Mutating a minibinder against a bacterial DUF86 domain-containing protein

Target, a bacterial DUF86 domain-containing protein: MVPLGIDREKIALQLERLEEYLKELEDIKERFKKGEEDKALLPAVERLLQITTEECLNIGSHLIAGLGLKRADTYKEVFVRLKDAGIISGKLGTVMEEFASFRNRLVHLYYEVSRKEIISKLEETGFLREFAQQILAYLEKNQT

Starting binder: MSEEERRRADEEFERDWEDVKERLAADAREEIRESGGSAEAIRRARESFEAYERIFSLEYRHHRERLAQ

Modelled complex:
């Protein structure tokens, strides 16, 4: 069976969406660094963390299908496949698996996710930026 | 995607974001009340709603794009 190939136009749109979400996360993160936790903003942060992680999953799934990698049956497996293929580093892959798990908790068990956990995860969103950067680096290296 | 699946996706999207807005409003009201109506708490509430509006508008646009084709 022949792999589908990467739709370069689609992946560019996905990366553009991811960039927009990352800019919002980074703006909020900077506001929190200036001295005060903005508790009223946390529900929006929670949702933004969810949708940003989902865009990373969408990008990963696109690459898995387009490159003909072994199918991922869970969200965590998406990042395992990317790591095993050398598209993202091992350390980044592990962090992204943790983001996938956190996203599942937000969707299914959000009353069990504390404000401290949301703030802690917000502090780790630099890894989501790193994900975008490693995907872009991969795509640039694999141009003809 | 069927018309019914598309309608359900829209309804779920709207419900999820309304829940976010209601939680944000509740937290903002509590902070304002705890501060005795301070200008700082009111300013933070306004800024939080502005951030909510930006994030909502962004995700709404992406949601519609995904449904369009």
């Amino acid at each position: 069976m022949v792999p589908l190939g990467i739709d370069r136009e689609k992946i560019a749109l996905q990366l553009e969406r991811l960039e927009e979400y990352l800019k919002e996360l980074e703006d909020i993160k900077e506001r929190f660094k200036k001295g005060e936790e903005d508790k009223a903003l946390l529900p929006a942060v929670e949702r933004l963390l969810q949708i940003t992680t989902e865009e990373c999953l969408n990008i990963g799934s696109h690459l898995i299908a387009g490159l003909g990698l072994k199918r991922a049956d869970t969200y965590k497996e998406v990042f395992v496949r990317l790591k095993d293929a050398g598209i993202i580093s091992g350390k980044l892959g592990t962090v992204m698996e943790e983001f996938a798990s956190f996203r599942n908790r937000l969707v299914h068990l959000y009353y069990e996710v504390s404000r401290k956990e949301i703030i802690s995860k917000l502090e780790e969103t630099g890894f989501l930026r790193e994900f975008a950067q490693q995907i872009l680096a991969y795509l640039e290296k694999n141009q003809t | 995607m069927s018309e019914e699946e598309r309608r359900r996706a829209d309804e779920e999207f709207e419900r999820d974001w309304e829940d976010v807005k209601e939680r944000l409003a509740a937290d903002a009201r509590e902070e304002i009340r705890e501060s005795g109506g301070s200008a700082e708490a009111i300013r933070r509430a306004r800024e939080s709603f502005e951030a909510y509006e930006r994030i909502f508008s962004l995700e709404y646009r992406h949601h519609r794009e995904r449904l369009a084709q």

Every structure and effect described here is a computed prediction, and none has been confirmed by experiment.

1. The binder mutations A28→S and I55→V leave predicted affinity about level with the starting design, which remains the baseline. In helix 1, S28 loses alanine's faint contact with target A40. In helix 2, valine rests against target L48 as isoleucine does, suggesting that a smaller branched side chain can fill this spot.

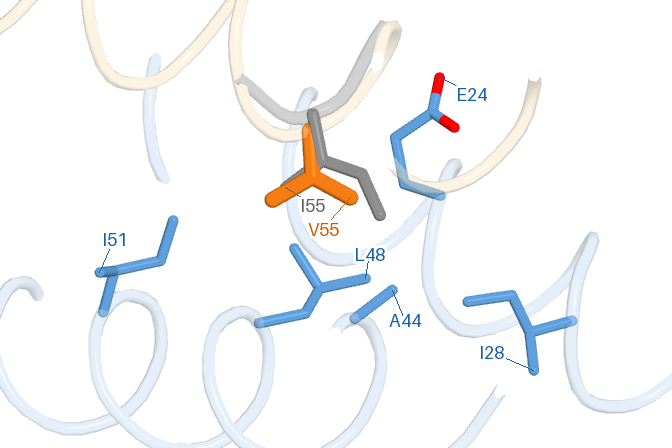
I55→V, with the old side chain in gray, the new one in orange, and target E24, I28, A44, L48 and I51 in blue. Here and below, any dashes link polar atoms that lie close in one sampled model; the text goes by what most predictions agree on, which may be fewer bonds.

2. I55→M with R66→K is expected to hurt badly. In the baseline, I55 lies against target L48 and R66 sits near the like-charged target R17. The variant cannot be placed reliably on the target, so neither mutation can be singled out.

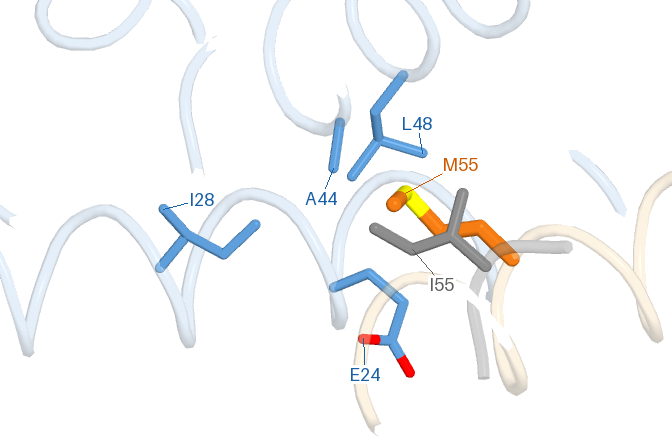
I55→M beside target E24, I28, A44 and L48.

3. With F13→Q and H62→L, predicted affinity is far lower, and the binding position becomes uncertain. F13 has no steady partner in the baseline, whereas H62 lies against target R17 and Y21 and hydrogen-bonds to target E20 and Y21. Leucine cannot make those bonds, a plausible cause, though F13→Q may contribute.

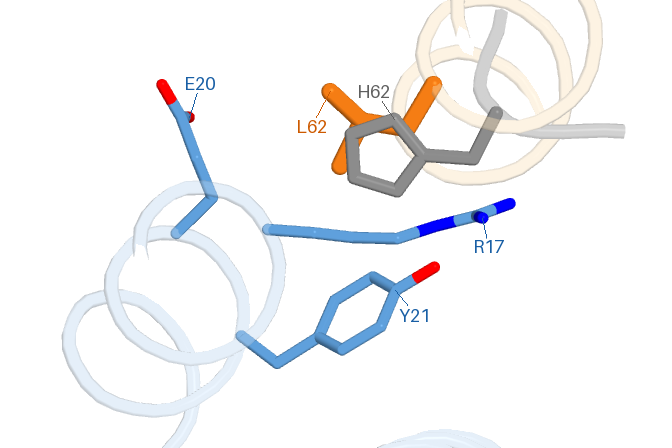
H62→L with target R17, E20 and Y21.

4. F13→Y alone is expected to make little difference. The tyrosine only grazes target R47. Elsewhere, I55 gains contact with target A44, while D16 loses its salt bridge to target R47 and V20 comes away from target P43 and A44. The baseline keeps F13.

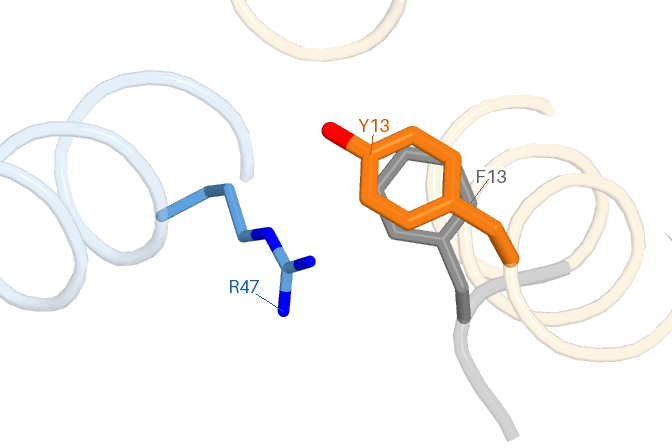
F13→Y next to target R47.

5. R54→E is expected to give a much weaker binder. R54, in helix 2, forms a salt bridge with target E24. The variant has no dependable placement, probably because reversing the charge turns that attraction into repulsion.

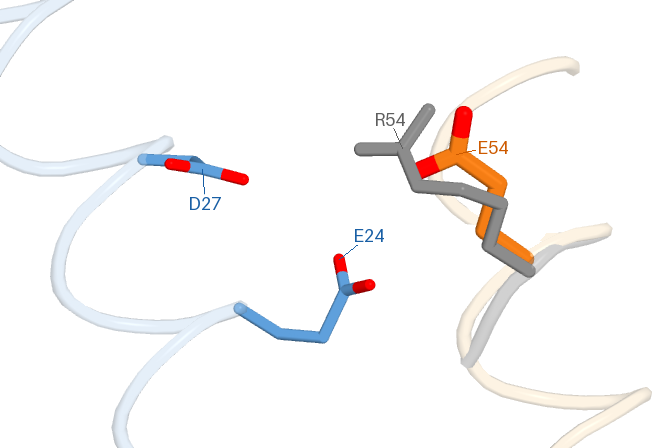
R54→E with target E24 and D27.

6. E59→F with H62→Q leaves predicted affinity about the same, and neither is kept. F59 gives up the hydrogen bond to target Y21, stays against target I51 and adds target R47. Q62 trades the histidine's contacts for target I51. New packing may offset the lost hydrogen bonds, so histidine does not appear indispensable.

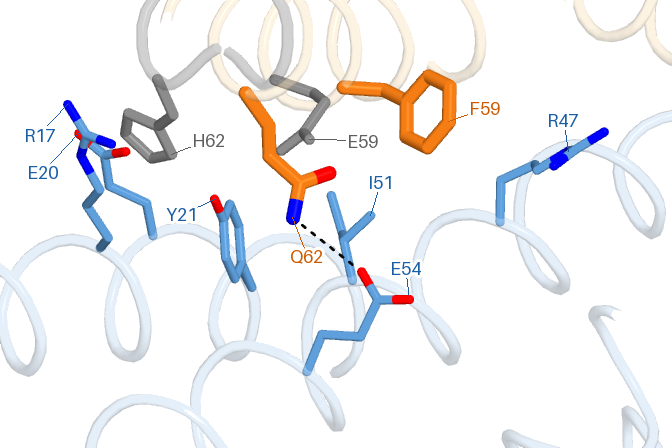
H62→Q and E59→F among target R17, E20, Y21, R47, I51 and E54.

7. V20→I is expected to help, and it enters the baseline. Both side chains reach from helix 1 to target P43, A44 and R47. Since the partners are unchanged, the extra carbon may simply fill this patch better in the current pose.

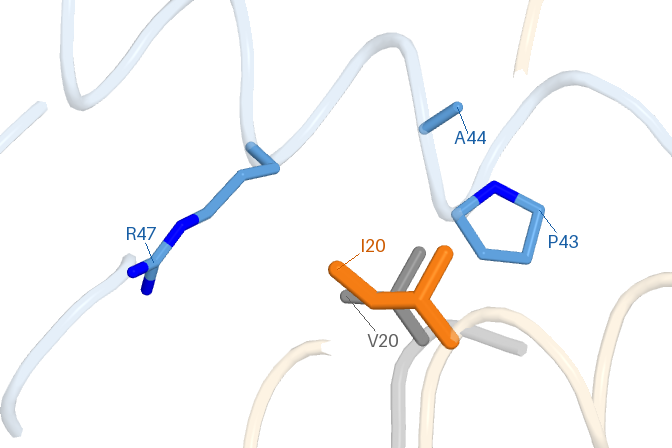
V20→I facing target P43, A44 and R47.

8. Predicted affinity is far lower with I55→D, and no reliable pose emerges. Baseline I55 nestles against target E24 and L48. Aspartate would put a negative charge beside an acid and a hydrophobic side chain, which likely suits neither.

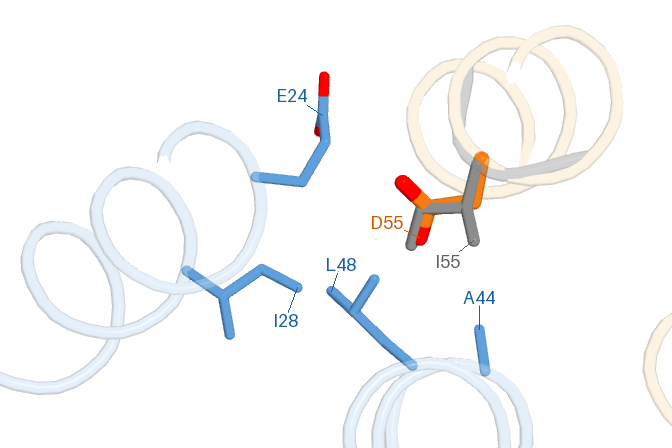
I55→D, laid onto the earlier design's pose, with target E24, I28, A44 and L48.

9. Y52→W with E65→D is expected to hurt. Tryptophan reaches target P43, A44 and R47, where tyrosine has no steady contact, but the shorter D65 loses the salt bridge to target R17. The binder shifts, separating D16 and W17 from target R47 and I20 from target P43. The larger ring may crowd out helix 1, although the lost bridge could matter as much.

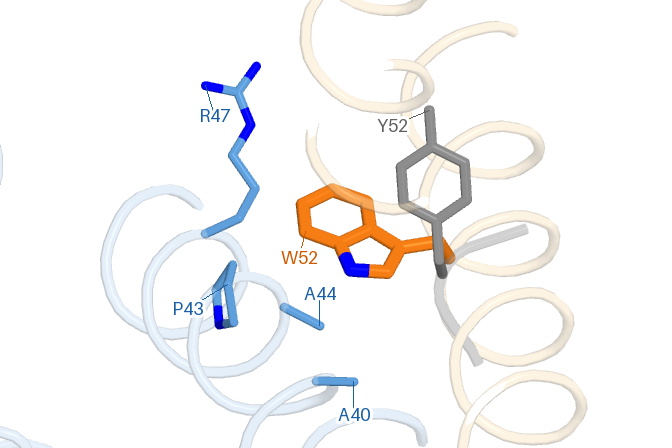
Y52→W with target A40, P43, A44 and R47.

10. F13→Y with D27→E is expected to yield a weaker binder. Either ring at position 13 just brushes target R47. E27 keeps aspartate's contact with target A40, adds target K39 and forms a salt bridge with target R115, while L58 loses target E24. Step 4 points suspicion toward D27→E, but its added contacts do not explain the decline.

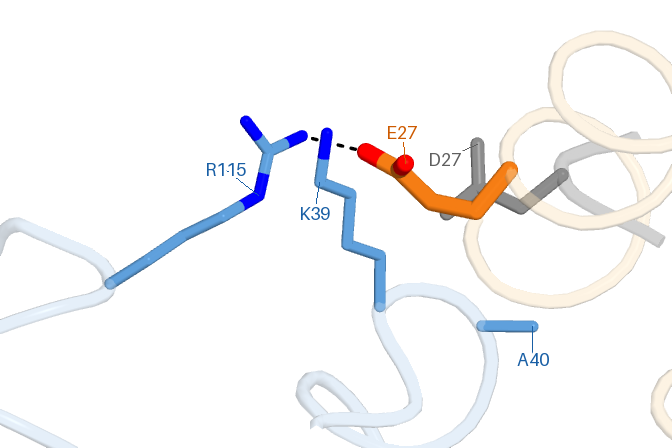
D27→E with target K39, A40 and R115.

11. A28→G makes predicted affinity much lower. A faint contact with target A40 disappears and, among other rearrangements, I55 loses target E24. That seems too little to explain the effect. Glycine may instead loosen helix 1, a cost that would be smaller for the serine tolerated in step 1.

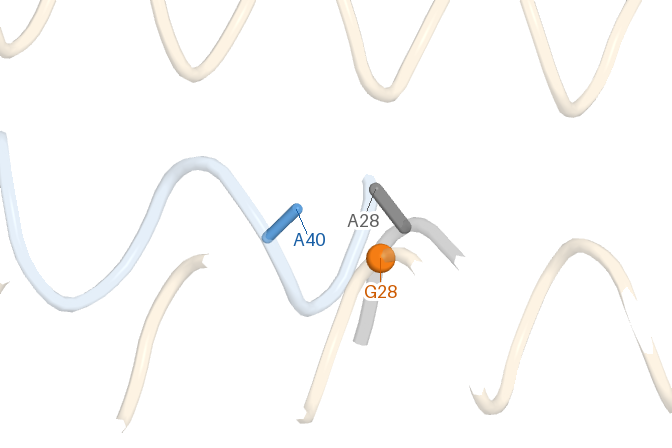
A28→G near target A40.

12. L58→H is expected to hurt severely. Leucine lies across target E20, Y21 and E24, and the variant finds no convincing position. A flat, polar histidine probably fits less well against the tyrosine ring and the carbon stems of the glutamates.

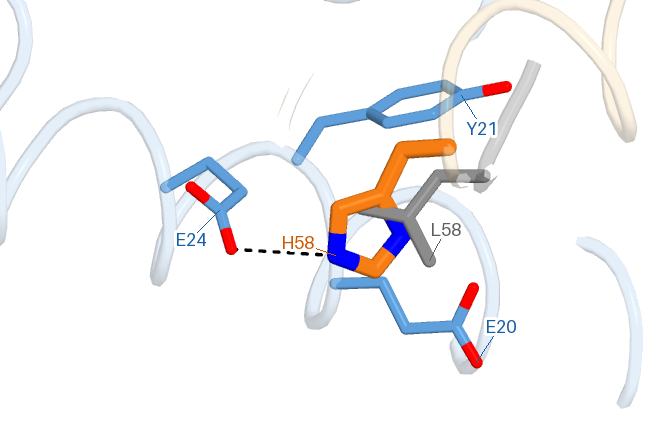
L58→H with target E20, Y21 and E24.

13. Combining E47→A and R66→L is expected to give a far weaker binder. A47 loses a salt bridge and a backbone hydrogen bond to target R31 and only skims target L41. L66 loses the salt bridge that R66 makes with target E55 in this baseline. The pose shifts, and helix 1 loses contacts with target R47. The lost bridges may outweigh any relief from the like charges of target E36 and R17, but the two mutations are not tested separately.

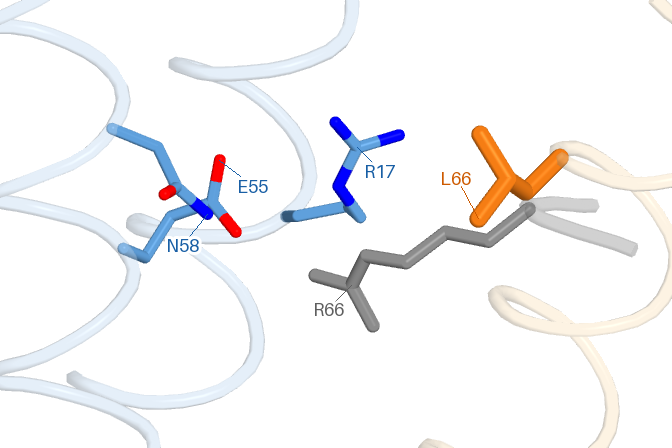
R66→L with target R17, E55 and N58.

14. Predicted affinity is higher with D27→Y, which is carried forward. Aspartate contacts only target A40, whereas tyrosine spreads over target K39, A40 and P43. A lysine stem, an alanine and a proline offer a largely nonpolar surface, which may explain why the ring fares better than an acid.

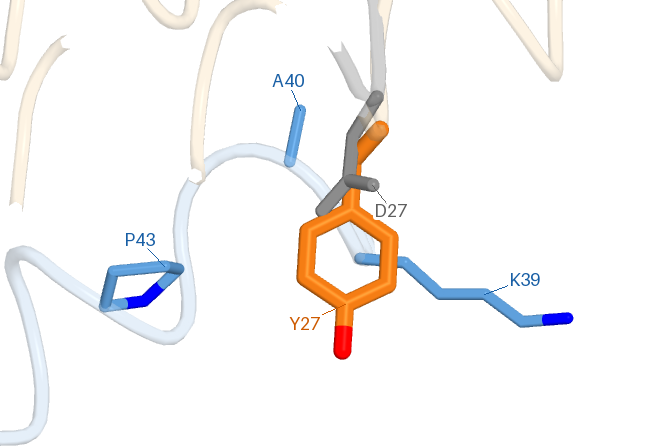
D27→Y with target K39, A40 and P43.

15. A51→I with E59→D is expected to give a stronger binder, and both join the baseline. Alanine touches only target L41, while isoleucine also reaches target I28 and R31. D59 retains glutamate's salt bridge to target R47 and its contact with target I51. The binder shifts, taking Y27 off target P43 and breaking the bridge from R23 to target E46. Fuller hydrophobic packing at binder position 51 is a plausible reason for the gain, though neither mutation is isolated.

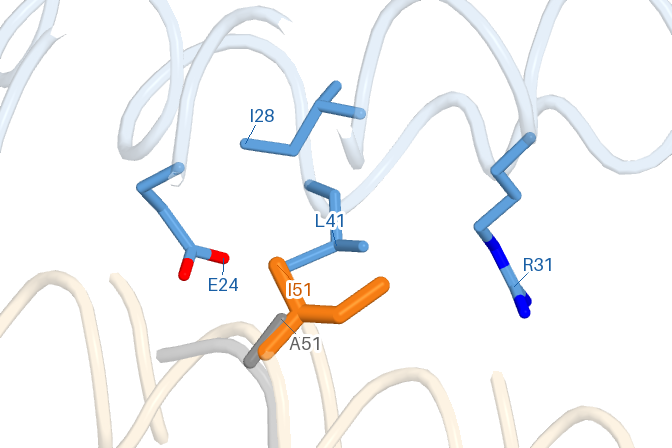
A51→I among target E24, I28, R31 and L41.

16. I20→A with Y27→L is expected to help, and both are kept. The pose shifts again: position 20 keeps target P43 and trades target A44 for R47, while position 27 keeps target K39 and A40 and trades target D38 for P43. R23 regains target P43 and its bridge to target E46. Since a larger residue at 20 is favored in step 7, the benefit here may come from how the pair reseats helix 1.

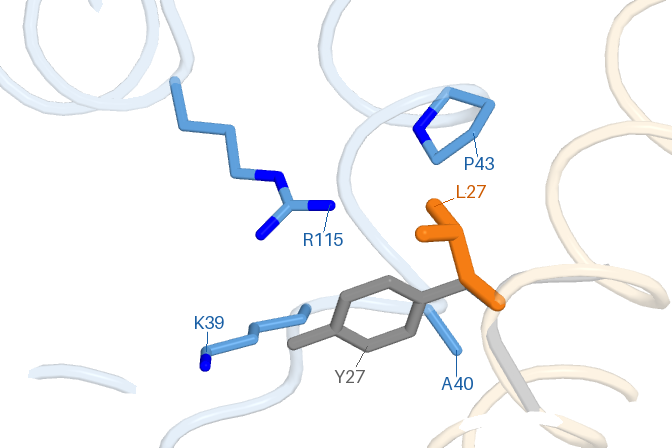
Y27→L, with the old binder laid onto the new pose, beside target K39, A40, P43 and R115.

17. With L27→V, predicted affinity is lower, so leucine stays. Valine still meets target K39 and A40 but falls short of target P43, suggesting that leucine's extra reach matters in this pose.

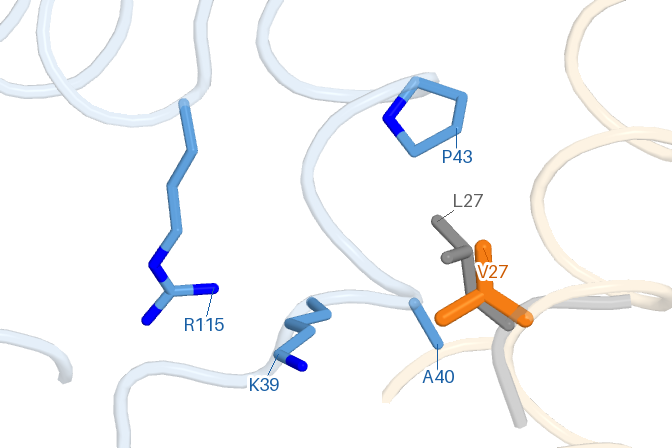
L27→V with target K39, A40, P43 and R115.

The best design is the one from step 16. Relative to the start it carries V20→A, D27→L, A51→I and E59→D. Its predicted affinity is far higher, and its interface is modelled with confidence.

Final binder: MSEEERRRADEEFERDWEDAKERLAALAREEIRESGGSAEAIRRARESFEIYERIFSLDYRHHRERLAQ

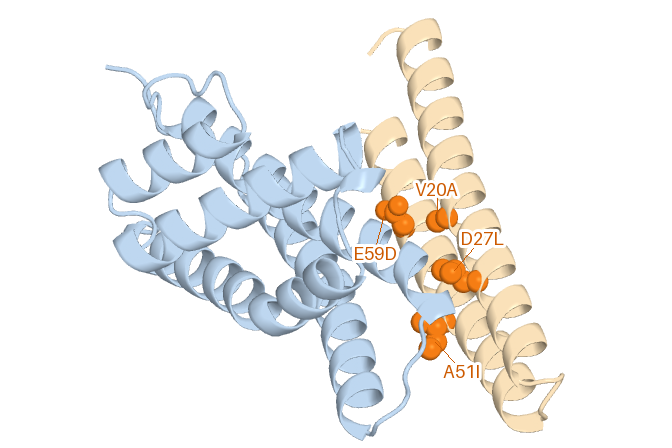
The whole final complex, with the target in pale blue, the binder in pale orange and side chains that differ from the start as orange spheres.

Against this target, the predictions favor nonpolar packing from both binder helices, bordered by complementary charges. On helix 1, position 27 does best with a hydrophobic side chain long enough to span target K39, A40 and P43, with leucine paired with alanine at 20 the best combination tried. On helix 2, the favored design has isoleucine at 51 against target I28, R31 and L41, a branched aliphatic residue at 55 against target L48, and leucine at 58 against target E20 and Y21.

Around this packing, binder D16 and D59 pair with target R47, binder E47 with target R31, and binder E65 with target R17. Binder arginines 23, 54, 61 and 66 meet target E46, E24, E20 and E55, respectively. Of these charged positions, only 54 is tested alone. Binder H62 hydrogen-bonds to target E20, though glutamine is tolerated there alongside F59.

The predictions disfavor an acid at binder position 54 or 55, histidine at 58, glycine at 28 and valine at 27. They also disfavor the paired mutations that remove salt bridges at 47 and 66, or that enlarge 52 while shortening 65. Added contacts alone do not ensure higher predicted affinity, particularly when they displace existing ones around target P43 and R47.